Antibody Fv design against peptide deformylase

The target was bacterial peptide deformylase: MMTVLTVLEVPNILLSQTADDVVDFDDSLNDFVTDLFDTMHAYKGIGLAAPQVGVLKRLFVCEYDNNCLVCINPTLEVYGDELESEEGCLSIPNILATVTRYSGVNVSAYDINGDLFTQSFDGMMAVVIQHENDHLNGVLITHDSLKTRYHSG

The starting Fv, with each chain numbered sequentially, was: VH: EVQLVESGGGLVQPGRSLTLSCGASGFSFYLSGMHWVRQAPGKGLEWVSGITDKSNTIGYADSVKGRFIISRDNAKNSLYLHMRSLTAEDTALYYCAKEVFFLGRLFDGLDYWGQGTLVTVSS VL: QSVLTQPPSVSAAPGQKVAISCSGSTSNSDLEGVSWYQQFPGTAPKLLLYDLIPFFSGIPDRFSGSKSGTSATLGITGLQTGDEAVYFCSTYDDSLKVILFGGGTKLTVL

Predicted complex (target, then binder):
């Protein structure tokens, strides 16, 4: 079954909330992760966090450049240089914001089976992972951005 | 400010090779997908090739596949196009272009373009 | 090889409106995400519209885009002489990993 969820847009208050840990690794979680990927693809995104579809759980999905990732209850350890990244967000469709990111990230998270994994990323994947993890803490790219550029609508 | 400066164009005989370069500044080049787009004199735009930040995904137009090789050197903020077996159909102004970073689509929009470097393939 | 078809030219008077069509298919049929570029003589193209994001370079609201199936349209209202340019549509064919451009439409404001 394919379900495309509604991606919430600012100023929806759910986007500023801190998400709760996932505690049950069951069939409903599997279905939800499938829905997240289907939603991300329908919106042509390369990352999507559960709060963006109104579900305040600590999980996100990413797919970019032959990497497909599900991160449940993630912990990030950033490394490398700070860099400026110009980013868009499915929940803020009209802007690009320049934010500070780290060039690398070590991810410790659970997969869909509840198994812990640890993996390192750099480049675009590191930026995407930091971006999606910020959603789990209610942080959007417009929070303390260095600058923004956008359509005047 | 974002700058893309192409170089390496010129007059070349059919069957020969030429390498184009694009120097980039004013943005995090190593995070950006990059592209070559060409425009024959008086004609429209033709996408030539594109490459992701890590070079793990590379695309070529059918017209150049097997003859052109795109590459990048992230340490030098440089994009390259090695063109082999050139024909008159390759005569064009070649643009270096940066894709929009993280708007949810790979290869979807090209928000900054260089001035182009002219390649003329003529006997 | 997939091709995007645009009319070669359109024209209208200042203050009027015009629509520039872009039609074709990718390997997977429908046009998904369509971008529009504006090119003035002697200059590089400029990204005008980026898919579902109207634009992000200070482009006026009178430029708009729509799409349906194998077709997309750039709409321009309140035409100004400064809008004279060539307009290109573009899409990504994910099956072939290529970007497709339309042939371009020359807009004349009379």
């Amino acid at each position: 079954m394919m379900t495309v969820l509604t991606v919430l847009e600012v100023p929806n208050i759910l986007l500023s909330q801190t998400a709760d840990d996932v505690v049950d690794f069951d069939d409903s979680l599997n279905d939800f992760v499938t829905d997240l990927f289907d939603t991300m693809h329908a919106y042509k995104g390369i990352g999507l966090a559960a709060p963006q579809v109104g579900v305040l759980k600590r999980l996100f999905v990413c797919e970019y450049d032959n990497n497909c990732l599900v991160c449940i209850n993630p912990t990030l350890e950033v490394y490398g240089d700070e860099l400026e990244s110009e980013e868009g967000c499915l929940s803020i469709p009209n802007i690009l914001a320049t934010v500070t990111r780290y060039s690398g990230v070590n991810v410790s998270a659970y997969d869909i089976n509840g198994d812990l994994f640890t993996q390192s990323f750099d480049g675009m994947m590191a930026v995407v992972i930091q971006h999606e993890n910020d959603h789990l803490n209610g942080v959007l790219i417009t929070h303390d951005s260095l600058k923004t550029r956008y359509h005047s609508g | 400010e974002v700058q893309l400066v192409e170089s390496g164009g010129g007059l070349v005989q059919p069957g020969r090779s030429l390498t184009l370069s694009c120097g980039a500044s004013g943005f995090s080049f190593y995070l950006s997908g990059m592209h070559w787009v060409r425009q024959a004199p008086g004609k429209g735009l033709e996408w030539v090739s594109g490459i992701t930040d890590k070079s793990n995904t590379i695309g070529y137009a059918d017209s150049v596949k097997g003859r052109f090789i795109i590459s990048r050197d992230n340490a030098k903020n440089s994009l390259y196009l090695h063109m082999r077996s050139l024909t008159a159909e390759d005569t064009a102004l070649y643009y270096c272009a940066k894709e929009v970073f993280f708007l949810g689509r790979l290869f979807d929009g090209l928000d900054y373009w260089g001035q182009g470097t002219l390649v003329t393939v003529s006997s | 090889q997939s091709v995007l078809t645009q009319p070669p030219s359109v024209s209208a008077a200042p203050g009027q409106k015009v629509a520039i069509s872009c039609s074709g298919s990718t390997s997977n049929s429908d046009l998904e995400g369509v971008s529009w570029y504006q090119q003035f003589p002697g200059t590089a193209p400029k990204l005008l519209l980026y898919d579902l994001i109207p634009f992000f370079s200070g482009i006026p609201d009178r430029f708009s885009g729509s799409k349906s199936g194998t077709s997309a349209t750039l709409g321009i209202t309140g035409l100004q002489t400064g809008d004279e340019a060539v307009y290109f549509c573009s899409t990504y064919d994910d099956s072939l990993k290529v970007i497709l451009f339309g042939g371009g439409t020359k807009l004349t404001v009379l």

All structures and outcomes described here came from computational predictions assessed at the interface, and none was measured.

Step 1 combined VH L31I and VH K54S. The leucine had rested against target L83, G123 and V127, and the lysine had formed a salt bridge with target D122. The modelled interaction became much stronger, and this design became the parent. Isoleucine kept the leucine's partners and added target S85 and M124, while serine hydrogen-bonded to target D65. A branched side chain may have fitted the largely hydrophobic patch better, although neither substitution was tested alone.

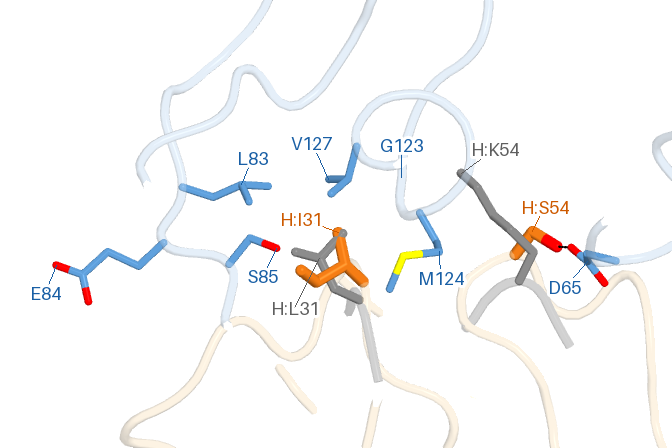
VH L31I and VH K54S near target D65, L83, M124 and V127, with old side chains gray, new ones orange and target residues blue. Each close-up shows one of several predicted models, with close polar atoms joined by dashes; the text goes by what most predictions agree on, which may be fewer bonds.

Step 2 made VH G104I, R105D and L106M, with VL P54K. The leucine had touched target I46 and shared a backbone hydrogen bond with target K44; the others had only grazed the target. The modelled interaction was essentially unchanged, and the parent stayed. Isoleucine reached target C89 and L90, lysine met target H151, and methionine preserved the leucine's contacts. The added packing brought no net benefit.

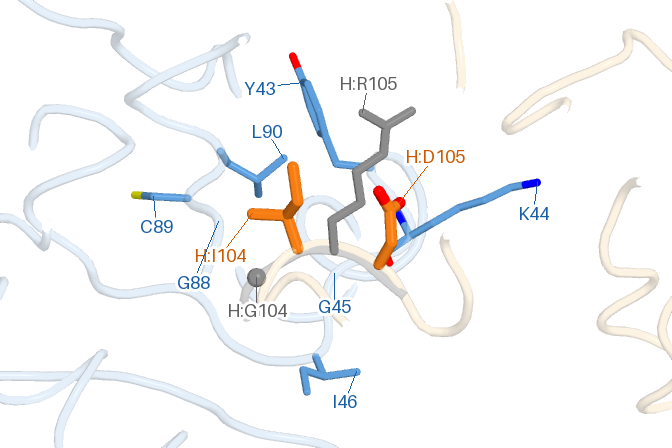
VH G104I and R105D beside target K44, I46, C89 and L90.

Step 3 tested VH R105S alone, at an arginine lying loosely along target Y43 to I46. Predicted strength held level, so the substitution was not kept. Serine also made only marginal contact, suggesting that this side chain contributed little.

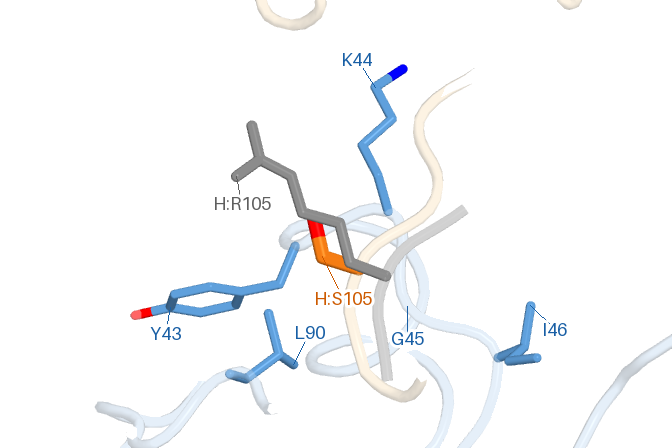
VH R105S alongside target Y43, K44, G45 and I46.

Step 4 introduced VH I31M, where isoleucine had touched target L83, S85, G123, M124 and V127. The modelled interaction weakened, and isoleucine stayed. Methionine lacked the contacts with target S85 and M124, and VH S28 lost its hydrogen bond to the backbone of target E84. A flexible, unbranched chain probably filled this patch less well.

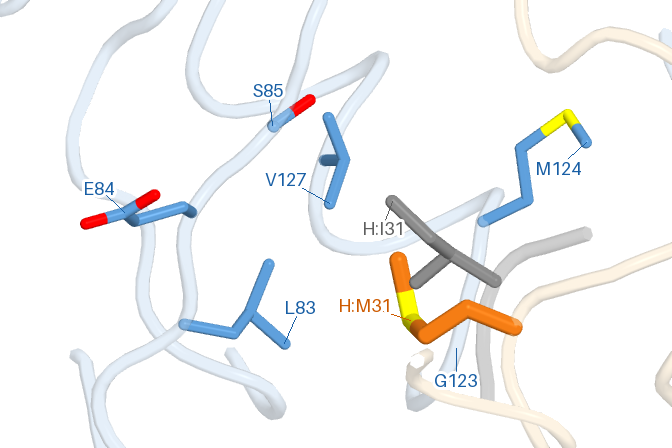
VH I31M among target L83, S85, G123, M124 and V127.

In step 5, VL E32F replaced a glutamate that had lain against target K44 and formed a salt bridge with it. This made no appreciable difference to the modelled interaction, and the parent was retained. Phenylalanine still touched the lysine, so the charge pair appeared replaceable by nonpolar contact.

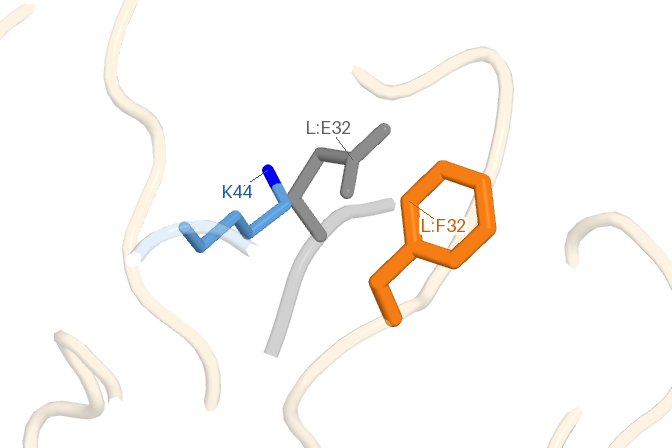
VL E32F next to target K44.

Step 6 made VH F102G in CDR-H3, removing a ring that had contacted target G88, L96 and H151. The modelled interaction grew stronger, and the variant became the parent. Glycine only brushed target G88, but neighbouring VH L103 gained contact with target M124. Less bulk or greater backbone freedom may have let the loop settle more favorably.

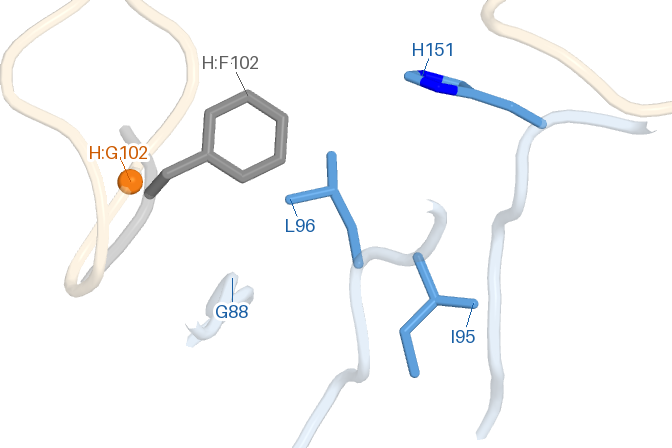
VH F102G with target G88, I95, L96 and H151.

Step 7 paired VH I31L with VH D111Q. The isoleucine had covered the patch around target M124, and the aspartate had formed a salt bridge with target R149 while lying near the like charge of target E86. A much weaker modelled interaction resulted, and both were dropped. Glutamine hydrogen-bonded to target E86, but VH positions 31 and 103 lost target M124, and VH Y30 lost its hydrogen bond to target D122. This agreed with a preference for isoleucine, though the lost salt bridge could also have mattered.

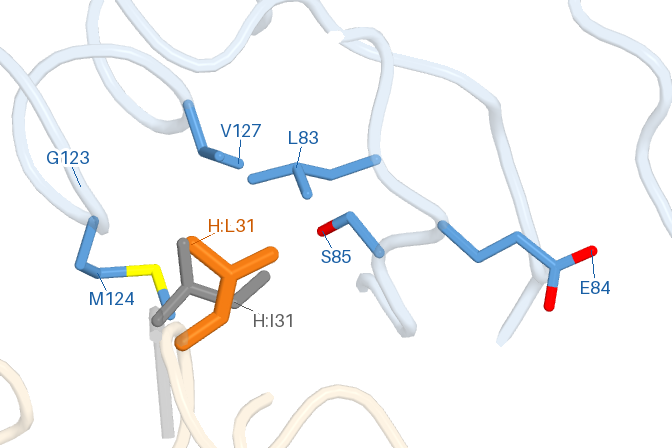
VH I31L facing target L83, S85, M124 and V127.

Step 8 tried VH L103F and VL F55I. The leucine had sat among target I46, E87, M124, V128 and H131, and the phenylalanine against target L96 and R149. The modelled interaction remained about as strong, leaving the parent in place. The new VH ring rested on target G88 instead, and the VL isoleucine retained target R149. The contacts did not explain why losing so much packing cost so little.

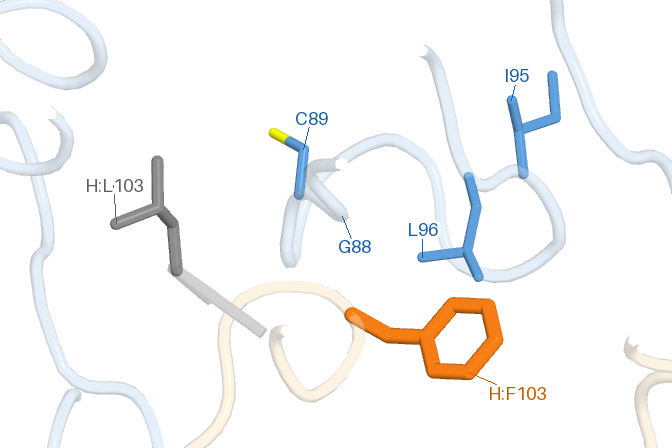
VH L103F near target G88, C89, I95 and L96, with the old binder overlaid on the new pose.

Step 9 combined VH I31W and Y112H with VL Y50E and I53D. VH I31 had occupied its hydrophobic patch, VH Y112 had skimmed target R149, and both VL residues had touched target H151. The modelled interaction got weaker, and the set was discarded. Tryptophan kept the isoleucine's partners, reached target R101 and hydrogen-bonded to the backbone of target E84. However, VH Y30 lost target D122, and both VL positions lost target H151. Either the large ring disturbing its neighbour or the VL losses could have been responsible.

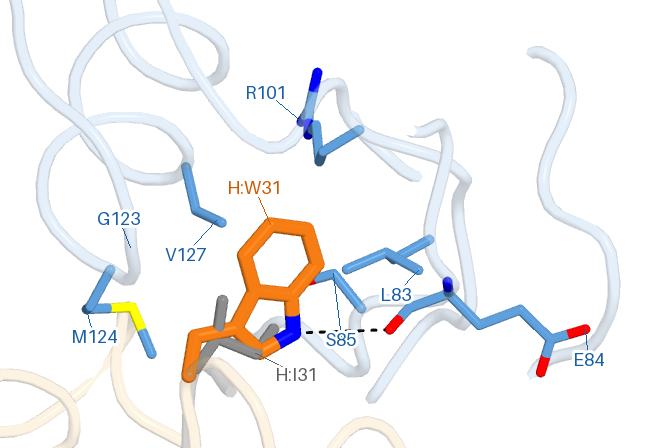
VH I31W surrounded by target L83, E84, R101, M124 and V127.

Step 10 made VH F101L and G104S. The phenylalanine had leaned on target M124, while the glycine had lightly touched the target loops around G45 and L90. The modelled interaction neither strengthened nor weakened noticeably, and neither substitution was carried forward. Serine hydrogen-bonded to the backbone of target K44, but VH L106 lost its own bond there, and the new leucine missed target M124. Gains and losses may have cancelled.

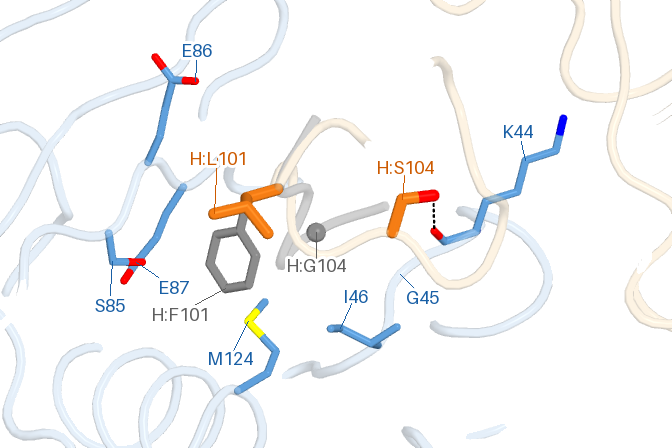
VH F101L and G104S near target K44, G45, E87 and M124.

Step 11 brought together VH G33T, L103I and G104E with VL P54D. Only the leucine had made firm contact, among target I46, E87, M124, V128 and H131. The modelled interaction strengthened, and the whole set passed into the parent. Isoleucine retained those partners, adding target V127 and a backbone hydrogen bond with target I46. Glutamate hydrogen-bonded to target Q52, H131, H135 and the L90 backbone, and lay against target C89. The threonine and aspartate made only glancing contact. The CDR-H3 pair therefore seemed the likeliest cause, with the new hydrogen bonds perhaps outweighing repulsion from nearby target E132, but no substitution was isolated.

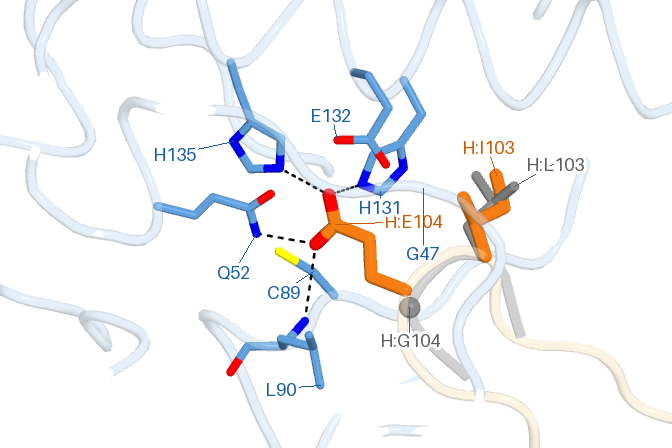
VH L103I and G104E among target Q52, C89, L90, H131, E132 and H135.

Step 12 tested VH Y112S, at a tyrosine with no consistent target contact. Predicted strength hardly moved, and the parent stood. Serine made no stable contact either, as expected for a position outside the interface.

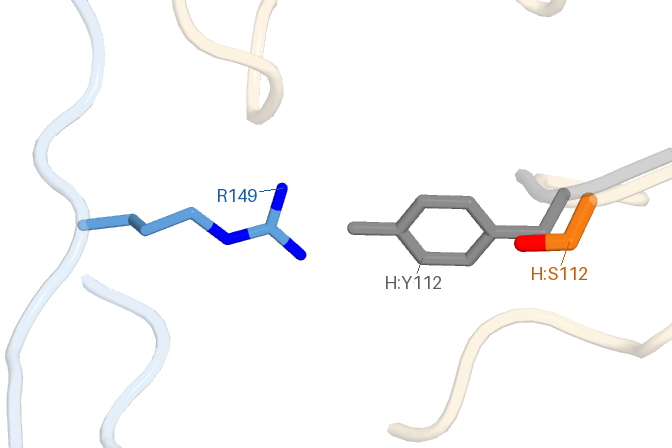
VH Y112S shown with target R149.

Step 13 made VH D53N and D111R with VL D54E and F56Y. VH D53 had hydrogen-bonded to target Y64 and the M124 backbone, also resting against that methionine. VH D111 had lain near target E86, and the VL residues had made little or no contact. The modelled interaction weakened sharply, and all were dropped. Asparagine kept the bond to target Y64 but lost target M124, as did VH I31. Arginine hydrogen-bonded to target H151, and VH K98 gained a salt bridge with target E86. Disruption around target M124 was a plausible cause, although the other substitutions could not be excluded.

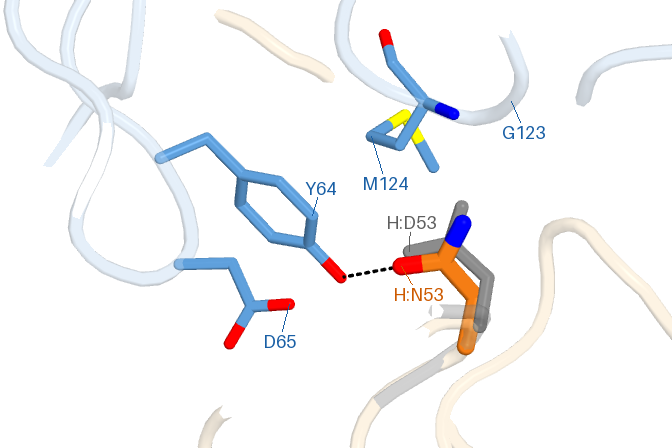
VH D53N beside target Y64, D65, G123 and M124.

Step 14 combined VH D111N and Y112R with VL L52Y and F55L. The aspartate had sat near target E86, the phenylalanine had grazed target R149, and the others had lacked stable contacts. The modelled interaction stayed comparable to that of the parent, which was kept. Asparagine hydrogen-bonded to target E86, VH K98 again paired with that glutamate, and the new leucine touched target N94, while VH I103 lost target V127. Relieving the like-charge pairing apparently offered little in this combination.

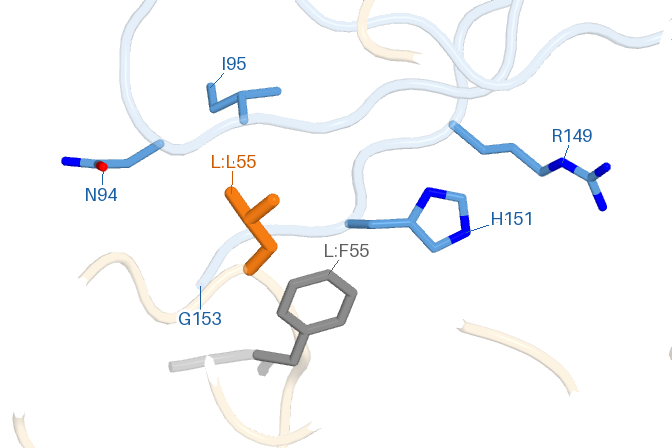
VL F55L near target N94, I95, R149 and H151.

The best design came from step 11, with a much stronger modelled interaction than the start and a confidently predicted interface. It carried VH L31I, G33T, K54S, F102G, L103I and G104E, plus VL P54D: VH: EVQLVESGGGLVQPGRSLTLSCGASGFSFYISTMHWVRQAPGKGLEWVSGITDSSNTIGYADSVKGRFIISRDNAKNSLYLHMRSLTAEDTALYYCAKEVFGIERLFDGLDYWGQGTLVTVSS VL: QSVLTQPPSVSAAPGQKVAISCSGSTSNSDLEGVSWYQQFPGTAPKLLLYDLIDFFSGIPDRFSGSKSGTSATLGITGLQTGDEAVYFCSTYDDSLKVILFGGGTKLTVL

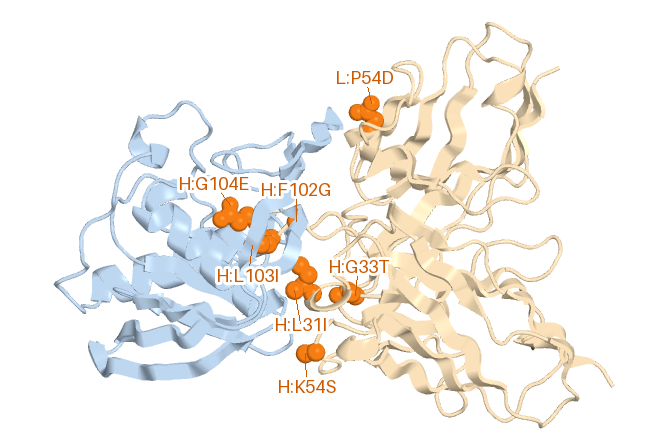
The whole final complex, with the target pale blue, the binder pale orange and side chains that differ from the start as orange spheres.

The predictions favored an interface carried mainly by VH and built around target M124 and V127. Isoleucine suited VH 31 best: methionine weakened the modelled interaction on its own, and leucine and tryptophan did so in combinations. In CDR-H2, the favored design held VH D53 against target Y64 and M124, with small hydroxyl side chains at VH 52, 54 and 57 bonding to target D65. In CDR-H3, the predictions favored glycine over phenylalanine at VH 102. They also supported, as part of a set, a branched aliphatic residue at VH 103 and a glutamate at VH 104 reaching target Q52, H131 and H135.

The changes to avoid were those that took VH 31 or VH 53 away from target M124, or cost VH Y30 its bond to target D122, since every design predicted to be weaker showed at least one of these losses. The side chains tried at VH 105, VH 112, VL 32 and VL 55 offered no evident benefit, and neither extra contacts nor the removal of like-charge pairs reliably strengthened the modelled interaction.